Computed changes at the interface between a 94-residue minibinder and a Paenibacillus 8-oxo-dGTP diphosphatase

A tryptophan in a loop is the most distinctive residue of the site studied here, on the 8-oxo-dGTP diphosphatase from Paenibacillus. Around it lie an acidic helix, strands carrying both charges, and a second aromatic patch. Structures and effects alike were computed, not measured: each reported effect rests on how a structure prediction model scored the interface, and whether any design really binds is unknown.

Target sequence: MSKVEMTNMCMIHDRSTGKVLMQDRIKSWKGLSFPGGHVEDGESIIDSTIREIKEETGLTIADLELCGIVNWYNDVTGDKYLVFSYRTETFSGQLLEQTEEGRLLWVDKSELPSLPLAEGLKGRLPMFLDKAYSEGFGVWNEHRKSEMKWQ

Starting binder sequence: GRPPLAEAVLEAFEVYADGYSDDDPPPDGAIHALLDADDDDDLMDAVLDELLPEFAEAAPSDLDGRLELRIFRRFVKRVRYLLRRRRRRRRRRR

Predicted complex (target, then binder):
């Protein structure tokens, strides 16, 4: 039986400053990304996003807007890997205490295309920023990963 | 000391982790190479049973260590899933 995995990402936008929250990990996978993670068993997708953001950033978010879905299909196993892309301007609380190594950054939204972003995120920016697409569809297996079809 | 299969599992994990992102599907190539090189499904399960708690105990408590442990748990789940598929395929050929 094939497997379905679901993850989330959330762009948190501070309207008062024009900035969005980015995450970079100490000795991390290359590049800046939006925080998020896996939907666990028994969780709604929205609840998992709120939980992941709280765990990773300390912030409490609400009023999540779905920007689109990235939908990966494994053409050997039939597995699906779904990434739910959200944005919000509603947040409260304090960012987690950071060391001198700094892992959470508020950056100008307008500067996103020029930042050292995690692989694949630059292509997703129109989904987050403009809701330009409802879906990105890709195919993968042990040997290959297709280009994304944006629709 | 460490058994050769356990070393092979950890080497496959290093490759898997290098390509890992929650934003992308699992980089299965390293797992398939591992499984193609070893035919003993029960031994693989036993090695994974020993490595998982050992890895968890050794993991640093900082952000990078917690991330690596999460990825290792995902890796182990993926290996077991692909093993289960291999077992089903072998039974159907009999």
């Amino acid at each position: 039986m094939s497997k379905v995995e679901m993850t989330n990402m959330c762009m948190i936008h501070d309207r008062s400053t024009g900035k969005v929250l980015m995450q970079d990990r100490i000795k991390s996978w290359k590049g800046l990304s939006f925080p998020g993670g896996h939907v666990e068993d028994g969780e709604s997708i929205i609840d998992s996003t709120i939980r992941e953001i709280k765990e990773e950033t300390g912030l409490t978010i609400a009023d999540l807007e779905l920007c689109g879905i990235v939908n990966w299909y494994n053409d050997v196993t039939g597995d699906k890997y779904l990434v739910f892309s959200y944005r919000t301007e509603t947040f409260s609380g304090q960012l987690l205490e950071q060391t001198e190594e700094g892992r959470l950054l508020w950056v100008d939204k307008s500067e996103l295309p020029s930042l050292p972003l995690a692989e694949g995120l630059k292509g997703r920016l129109p989904m987050f920023l403009d809701k330009a697409y409802s879906e990105g569809f890709g195919v993968w297996n042990e040997h290959r990963k297709s280009e994304m079809k944006w629709q | 000391g460490r058994p050769p299969l356990a070393e092979a599992v950890l080497e496959a994990f290093e490759v898997y982790a290098d390509g890992y992102s929650d934003d992308d599907p699992p980089p299965d190539g390293a797992i398939h190479a591992l499984l193609d090189a070893d035919d003993d499904d029960d031994l693989m399960d036993a090695v994974l049973d020993e490595l998982l708690p050992e890895f968890a105990e050794a993991a640093p408590s900082d952000l990078d260590g917690r991330l690596e442990l999460r990825i290792f748990r995902r890796f182990v789940k993926r290996v077991r899933y692909l093993l289960r598929r291999r077992r089903r395929r072998r039974r159907r050929r009999r």

The tryptophan is the target's Trp29. In the starting model, binder Ala17 and Ile71 packed on it. The binder loop from Asp22 to Pro26 ran over target strands and reached Trp72, Tyr81 and Trp140, while arginines on the binder's fourth helix faced target acids. This design was the first baseline.

Round 1 placed alanine in place of Asp64 and arginine in place of Tyr81, both on the binder's fourth helix. The predicted verdict on the pair was strongly reduced binding, and the baseline stood. Tyr81 had packed on target Lys3 and hydrogen-bonded to Asp79 and the backbone of Met1; Asp64 had no steady contact. The variant gave no dependable pose, but arginine's positive charge may have been unwelcome near Lys3.

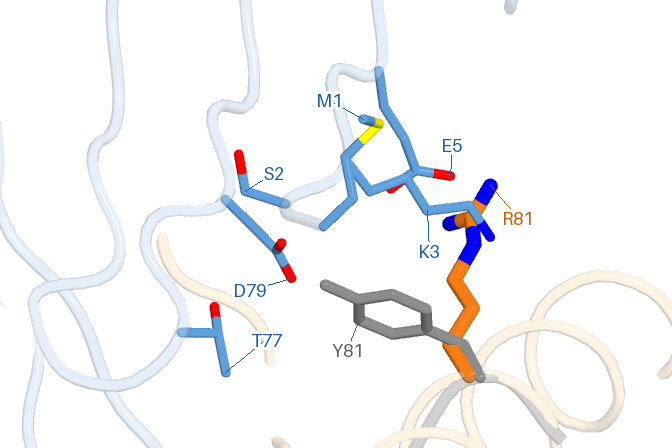
Arginine (orange) in place of binder Tyr81 (gray), laid onto the earlier design's pose, with target residues including Lys3, Thr77 and Asp79 in blue. These views use one predicted model apiece and draw its polar contacts as dashes; a bond that most other predictions lack is treated as absent in the text.

Round 2 put phenylalanine in place of Asp22 and glutamate in place of Asp23, in the binder loop. For this variant, predicted binding probably persisted unchanged, so the baseline was kept. Phe22 retained its backbone hydrogen bonds to target Thr7 and Tyr81 and exchanged packing on His38 for packing on Met9, Arg25 and the nearby glycines. Glu23 added a salt bridge with Arg25, while Pro26 lost its packing on Trp140. Gains and losses may have offset each other.

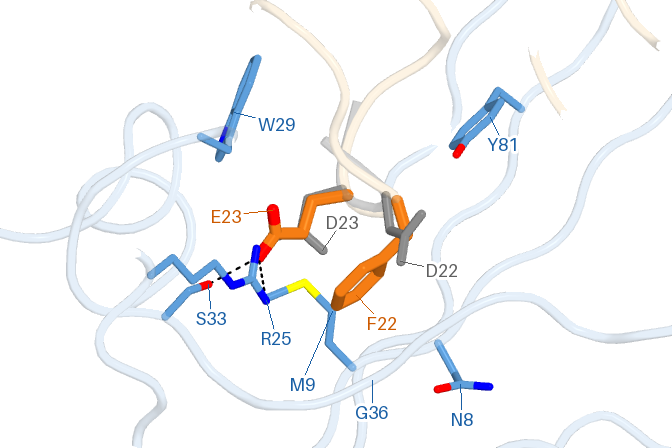
Phenylalanine in place of binder Asp22 and glutamate in place of Asp23, near target Met9, Arg25 and Tyr81.

Round 3 combined glutamate in place of Ala17, histidine in place of Asp23 and glutamate in place of Asp24. Computed against the baseline, the outcome was positive for binding, and the design became the new baseline. Glu17 gave up Ala17's packing on target Trp29, but binder Ser21 now packed there. His23 packed on Met9 and Gly36 and hydrogen-bonded to the backbone of Phe34, where Asp23 had bonded to Ser33. Glu24 kept the salt bridges with Arg124 and Lys145. The wider contact of histidine's ring may have helped, though the swaps were not separated.

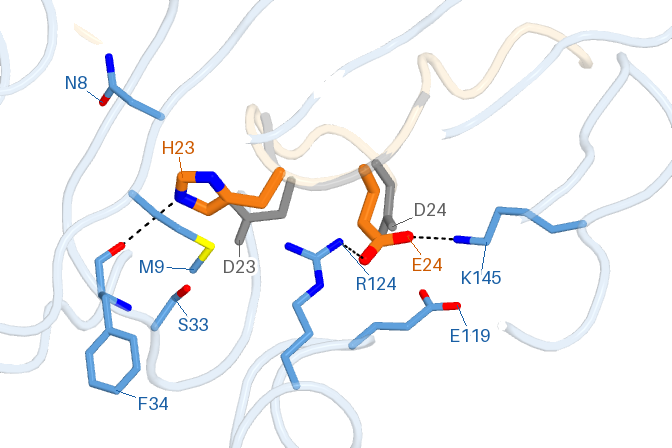
Histidine in place of binder Asp23 and glutamate in place of Asp24, near target Phe34, Arg124 and Lys145.

Round 4 brought serine in place of Asp22, glutamate in place of Asp64 and histidine in place of Tyr81. Our calculations indicated that the trio favored complex formation, and it was carried forward as the baseline. Ser22 kept the backbone hydrogen bonds to target Thr7 and Tyr81 and removed a negative charge close to Glu56, a plausible relief. Glu64 gained a salt bridge with Lys27. His81 held on to Lys3 and Asp79 but lost the bond to Met1. No single swap can be credited.

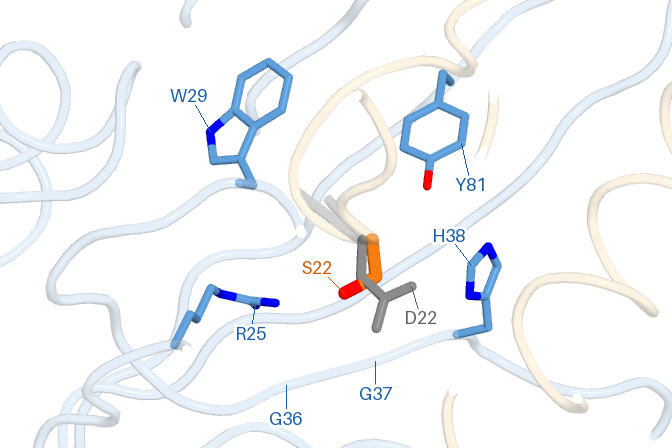
Serine in place of binder Asp22, near target Trp29, Gly37, His38 and Tyr81.

Round 5 tried methionine in place of Leu63, glutamate in place of Arg70 and arginine in place of Lys77, all on helix 4. The trio is best thought of as a severe downgrade to predicted binding; the baseline did not change. Met63 only grazed target Thr99, on which Leu63 had packed, and Arg77 lost a light contact with Lys3. Position 70 had no steady contact before or after, yet a negative charge facing the target's acidic helix may have contributed to the shift in pose.

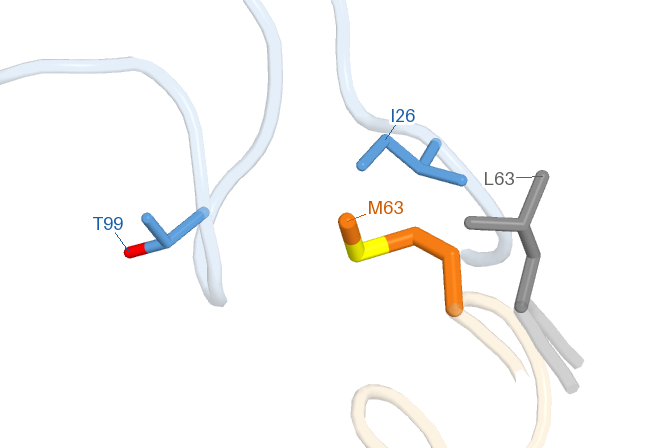
Methionine in place of binder Leu63, with the old binder laid onto the new pose, near target Ile26 and Thr99.

Round 6 set alanine in place of Pro25 and alanine in place of Gly29. The predicted verdict was strongly reduced binding, and the baseline remained. Pro25 had packed on target Trp72, Tyr81, Trp140 and Lys145, whereas Gly29 had only brushed Glu142. More contact was therefore at stake at Pro25, but without a reliable pose the cause stays open.

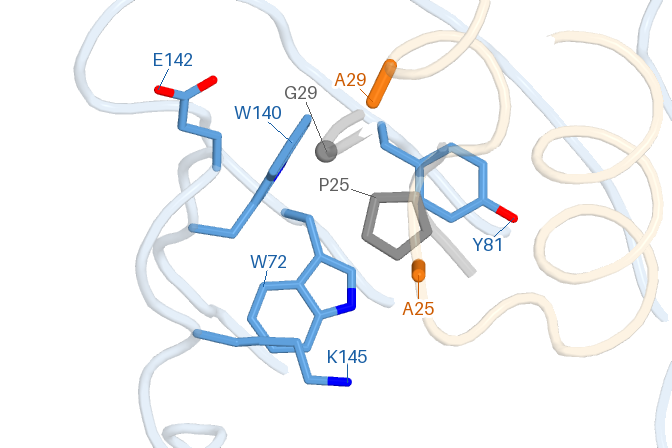
Alanine in place of binder Pro25 and of Gly29, near target Trp72, Tyr81, Trp140 and Glu142.

Round 7 joined aspartate in place of Ser21, histidine in place of Arg74 and phenylalanine in place of Arg85. For this variant, predicted binding probably deteriorated sharply, leaving the baseline as it was. Ser21 had packed on target Trp29, Arg74 had packed on His38 and formed a salt bridge with Glu40, and Arg85 had bonded to the backbone of Val76. The new pose was too uncertain to read. Histidine, less firmly charged than arginine, may have been a weaker partner for Glu40.

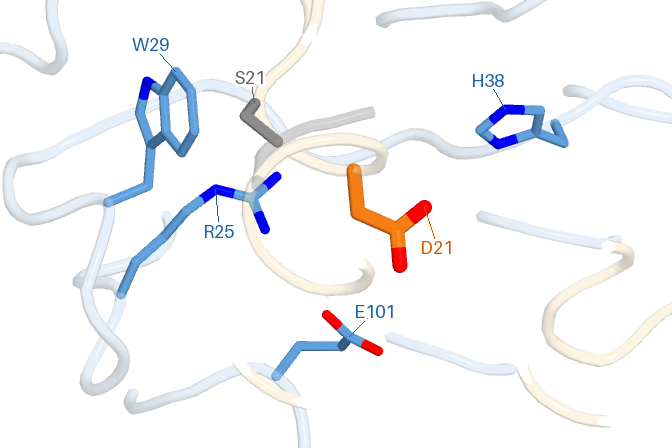
Aspartate in place of binder Ser21, near target Arg25, Trp29, His38 and Glu101.

Round 8 introduced isoleucine in place of Tyr20, arginine in place of Leu63 and tyrosine in place of Arg88. Computed against the baseline, the outcome was strongly negative for binding, and nothing was carried forward. Ile20 lost packing on target His38, though its backbone bonded to that of Trp29. Arg63 left Thr99 for slight contacts with Glu55, Leu96 and Arg103, the last a like charge that may have been unfavorable. Tyr88 still packed on Met1. Elsewhere, Glu64 lost its salt bridge with Lys27.

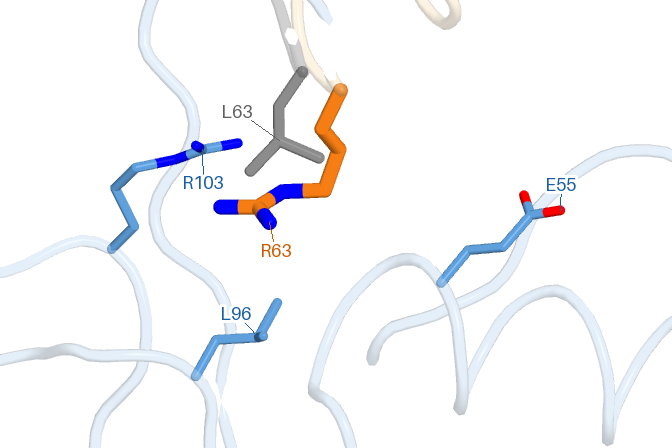
Arginine in place of binder Leu63, with the old binder laid onto the new pose, near target Glu55, Leu96 and Arg103.

Round 9 tested tryptophan in place of Glu17 and tyrosine in place of Arg70. Our calculations indicated that the pair strongly disfavored complex formation, so the baseline held. Glu17 had offered a backbone hydrogen bond to target Ser28, and Arg70 had no steady contact. No trustworthy pose emerged; losing a positive charge near the acidic helix is one possible factor.

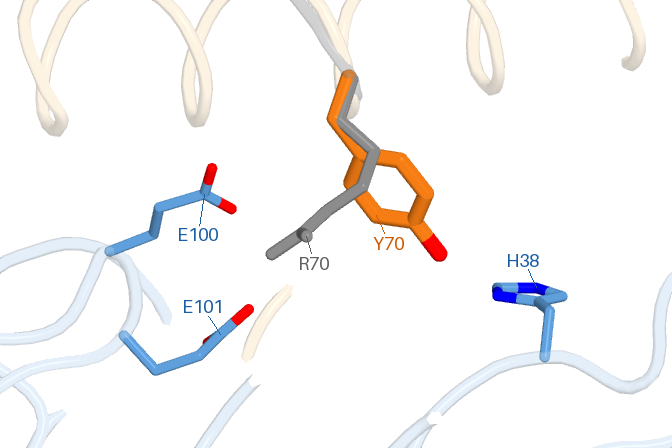
Tyrosine in place of binder Arg70, laid onto the earlier design's pose, near target His38, Glu100 and Glu101.

Round 10 paired alanine in place of Pro25 with phenylalanine in place of Arg85. The pair is best thought of as a large downgrade to predicted binding, and the baseline stayed. At risk were Pro25's packing on the target's aromatic patch and Arg85's contacts with Val76 and Thr77. The model settled on no clear pose, so the contacts cannot divide the loss between the two swaps.

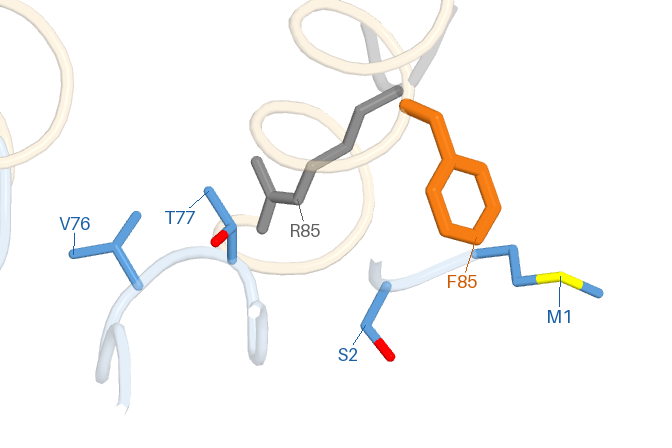
Phenylalanine in place of binder Arg85, laid onto the earlier design's pose, near target Met1, Val76 and Thr77.

Round 11 used glutamine in place of Arg74 and isoleucine in place of His81. The predicted verdict was reduced binding, and the baseline was retained. Gln74 still packed on target His38 but lost the salt bridge with Glu40; Ile81 still packed on Lys3 but lost Asp79. Arg70 regained a salt bridge with Glu56, evidently too little to compensate. Removing two polar partners of target acids is a likely contributor.

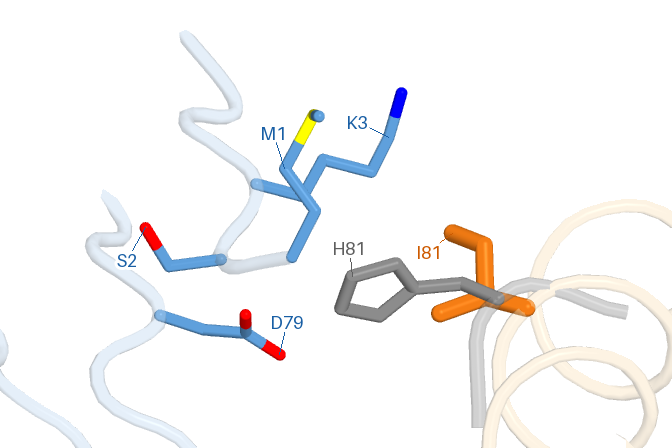
Isoleucine in place of binder His81, near target Met1, Ser2, Lys3 and Asp79.

Round 12 placed glutamate in place of Asp18 and tyrosine in place of Ser22. For this variant, predicted binding probably deteriorated, and the baseline was unchanged. Tyr22 kept both backbone hydrogen bonds and added packing on target Trp29 and Gly36. Its neighbor His23, however, lost Gly36 and the bond to Phe34's backbone, and Glu24 lost a backbone bond to Tyr81. Tyrosine's bulk may have disturbed the loop.

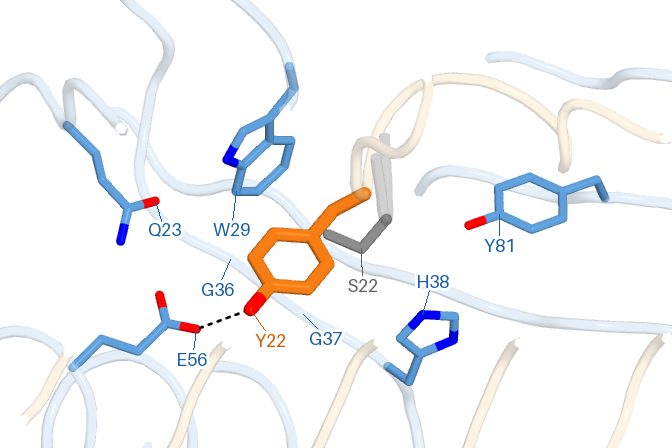
Tyrosine in place of binder Ser22, near target Trp29, Gly36, Gly37 and Tyr81.

Round 13 made valine in place of Ile71 and glutamate in place of Lys77. Computed against the baseline, the outcome was positive for binding, and this design became the baseline. Val71 packed on target Trp29, which Ile71 no longer did in the preceding model. Glu77 formed a salt bridge with Lys3, where lysine had offered only a like charge. Asp18 also gained a salt bridge with Lys30, while Glu64 lost the one with Lys27. The opposite charge at position 77 is a reasonable partial explanation.

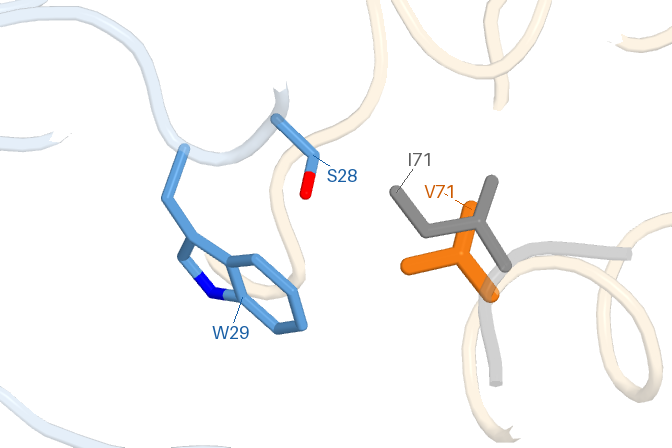
Valine in place of binder Ile71, near target Ser28 and Trp29.

Round 14 combined glutamate in place of Asp18, leucine in place of Pro25 and aspartate in place of Glu68. Our calculations indicated that the trio strongly disfavored complex formation; the baseline was kept. Asp18 had held target Lys30, Pro25 had covered the aromatic patch, and Glu68 had barely reached Lys27. The pose was not dependable, so the contacts do not show which swap mattered.

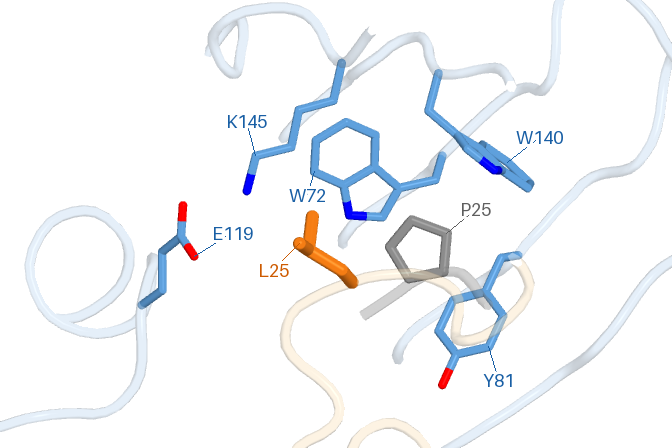
Leucine in place of binder Pro25, near target Trp72, Tyr81, Trp140 and Lys145.

Round 15 set alanine in place of Glu64, glutamine in place of His81 and isoleucine in place of Arg85. The trio is best thought of as a severe downgrade to predicted binding, and the baseline stood. Ala64 lost a salt bridge with target Arg25 and a hydrogen bond to Thr99. Gln81 kept Asp79 but no longer packed on Ser2 or Lys3, and Ile85 made no steady contact. Asp18 also lost Lys30. The loss of charged and polar contacts probably contributed.

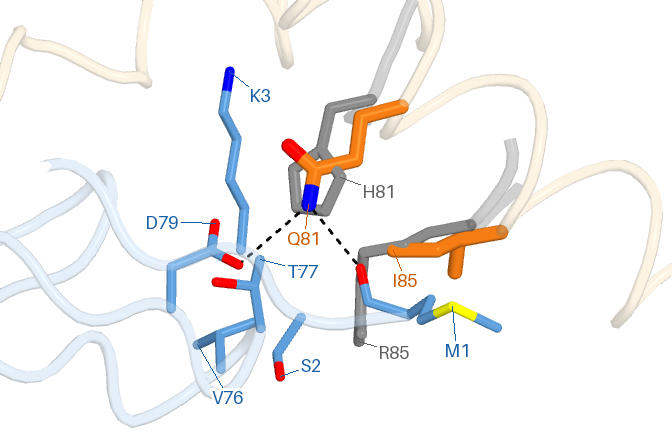
Glutamine in place of binder His81 and isoleucine in place of Arg85, near target Lys3, Val76, Thr77 and Asp79.

Round 16 tried leucine in place of Arg85 and methionine in place of Arg88. The predicted verdict was unchanged binding, and the baseline remained. Leu85 kept its packing on target Thr77 but lost the hydrogen bonds to the backbone of Val76 and Thr77. Met88, like Arg88, only skimmed Met1. Packing on Thr77 may have been enough at this edge.

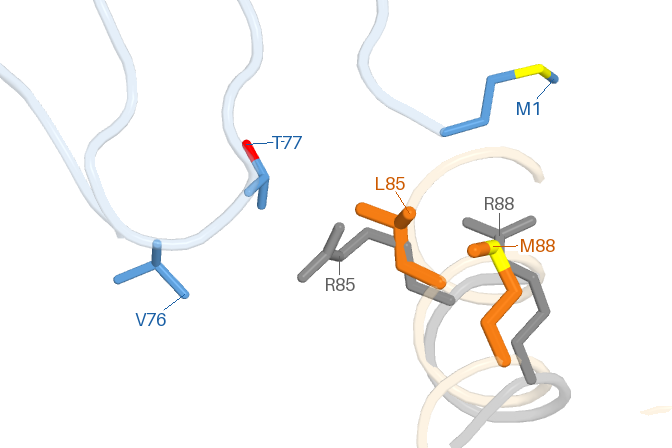
Leucine in place of binder Arg85 and methionine in place of Arg88, near target Met1, Val76 and Thr77.

Round 17 returned to aspartate in place of Ser21, histidine in place of Arg74 and phenylalanine in place of Arg85, now on the newer baseline. For this variant, predicted binding probably deteriorated sharply, and the baseline was not replaced. Asp21 left target Trp29 for Gly37 and His38, which brought it close to Glu52 and Glu56, where like charges may have repelled. His74 kept only a hydrogen bond to Glu40. Phe85 still packed on Val76 and Thr77.

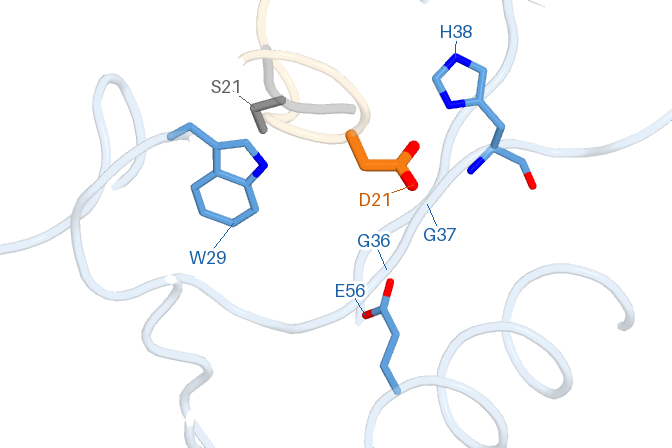
Aspartate in place of binder Ser21, near target Trp29, Gly37, His38 and Glu56.

The best design overall was the one from round 13, predicted to bind far better than the starting design.

Final binder sequence: GRPPLAEAVLEAFEVYEDGYSSHEPPPDGAIHALLDADDDDDLMDAVLDELLPEFAEAAPSDLEGRLELRVFRRFVERVRHLLRRRRRRRRRRR

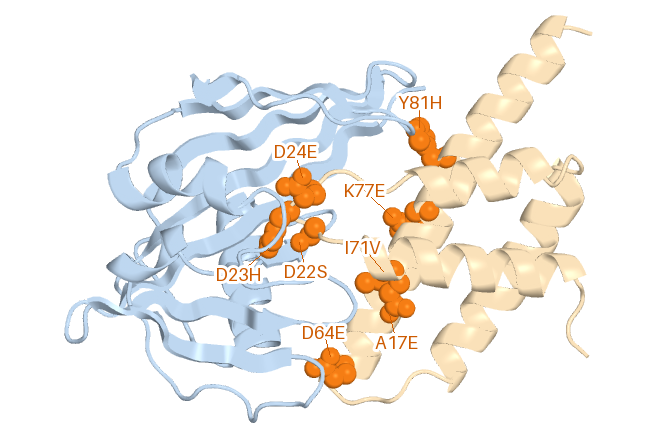
The whole final complex, with the target in pale blue, the binder in pale orange and the side chains that differ from the start as orange spheres.

The predictions favor a binder that covers target Trp29 with small or modest side chains, such as Ser21 and Val71, and fits a compact loop beside it. At position 22, serine came with a gain, while phenylalanine was neutral and tyrosine came with a loss, each alongside other swaps. Histidine suited position 23. Proline at 25 is worth keeping over the target's aromatic patch: alanine and leucine both accompanied large losses, though never alone.

On helix 4, charge should be matched to the target. Arginine is favored at 74 for Glu40 and at 70 near the acidic helix, and glutamate at 77 for Lys3 and at 64 for Arg25. Position 81 seems to want a side chain that both packs on Lys3 and bonds to Asp79, as tyrosine and histidine did; arginine, isoleucine and glutamine all came with losses. Position 85 is less clear, since leucine was tolerated but phenylalanine and isoleucine appeared only in losing combinations. What the predictions advise against is negative charge at 21 or 70, bulk at 22 and the loss of Pro25. Most swaps came in groups, so these remain leanings, not isolated effects.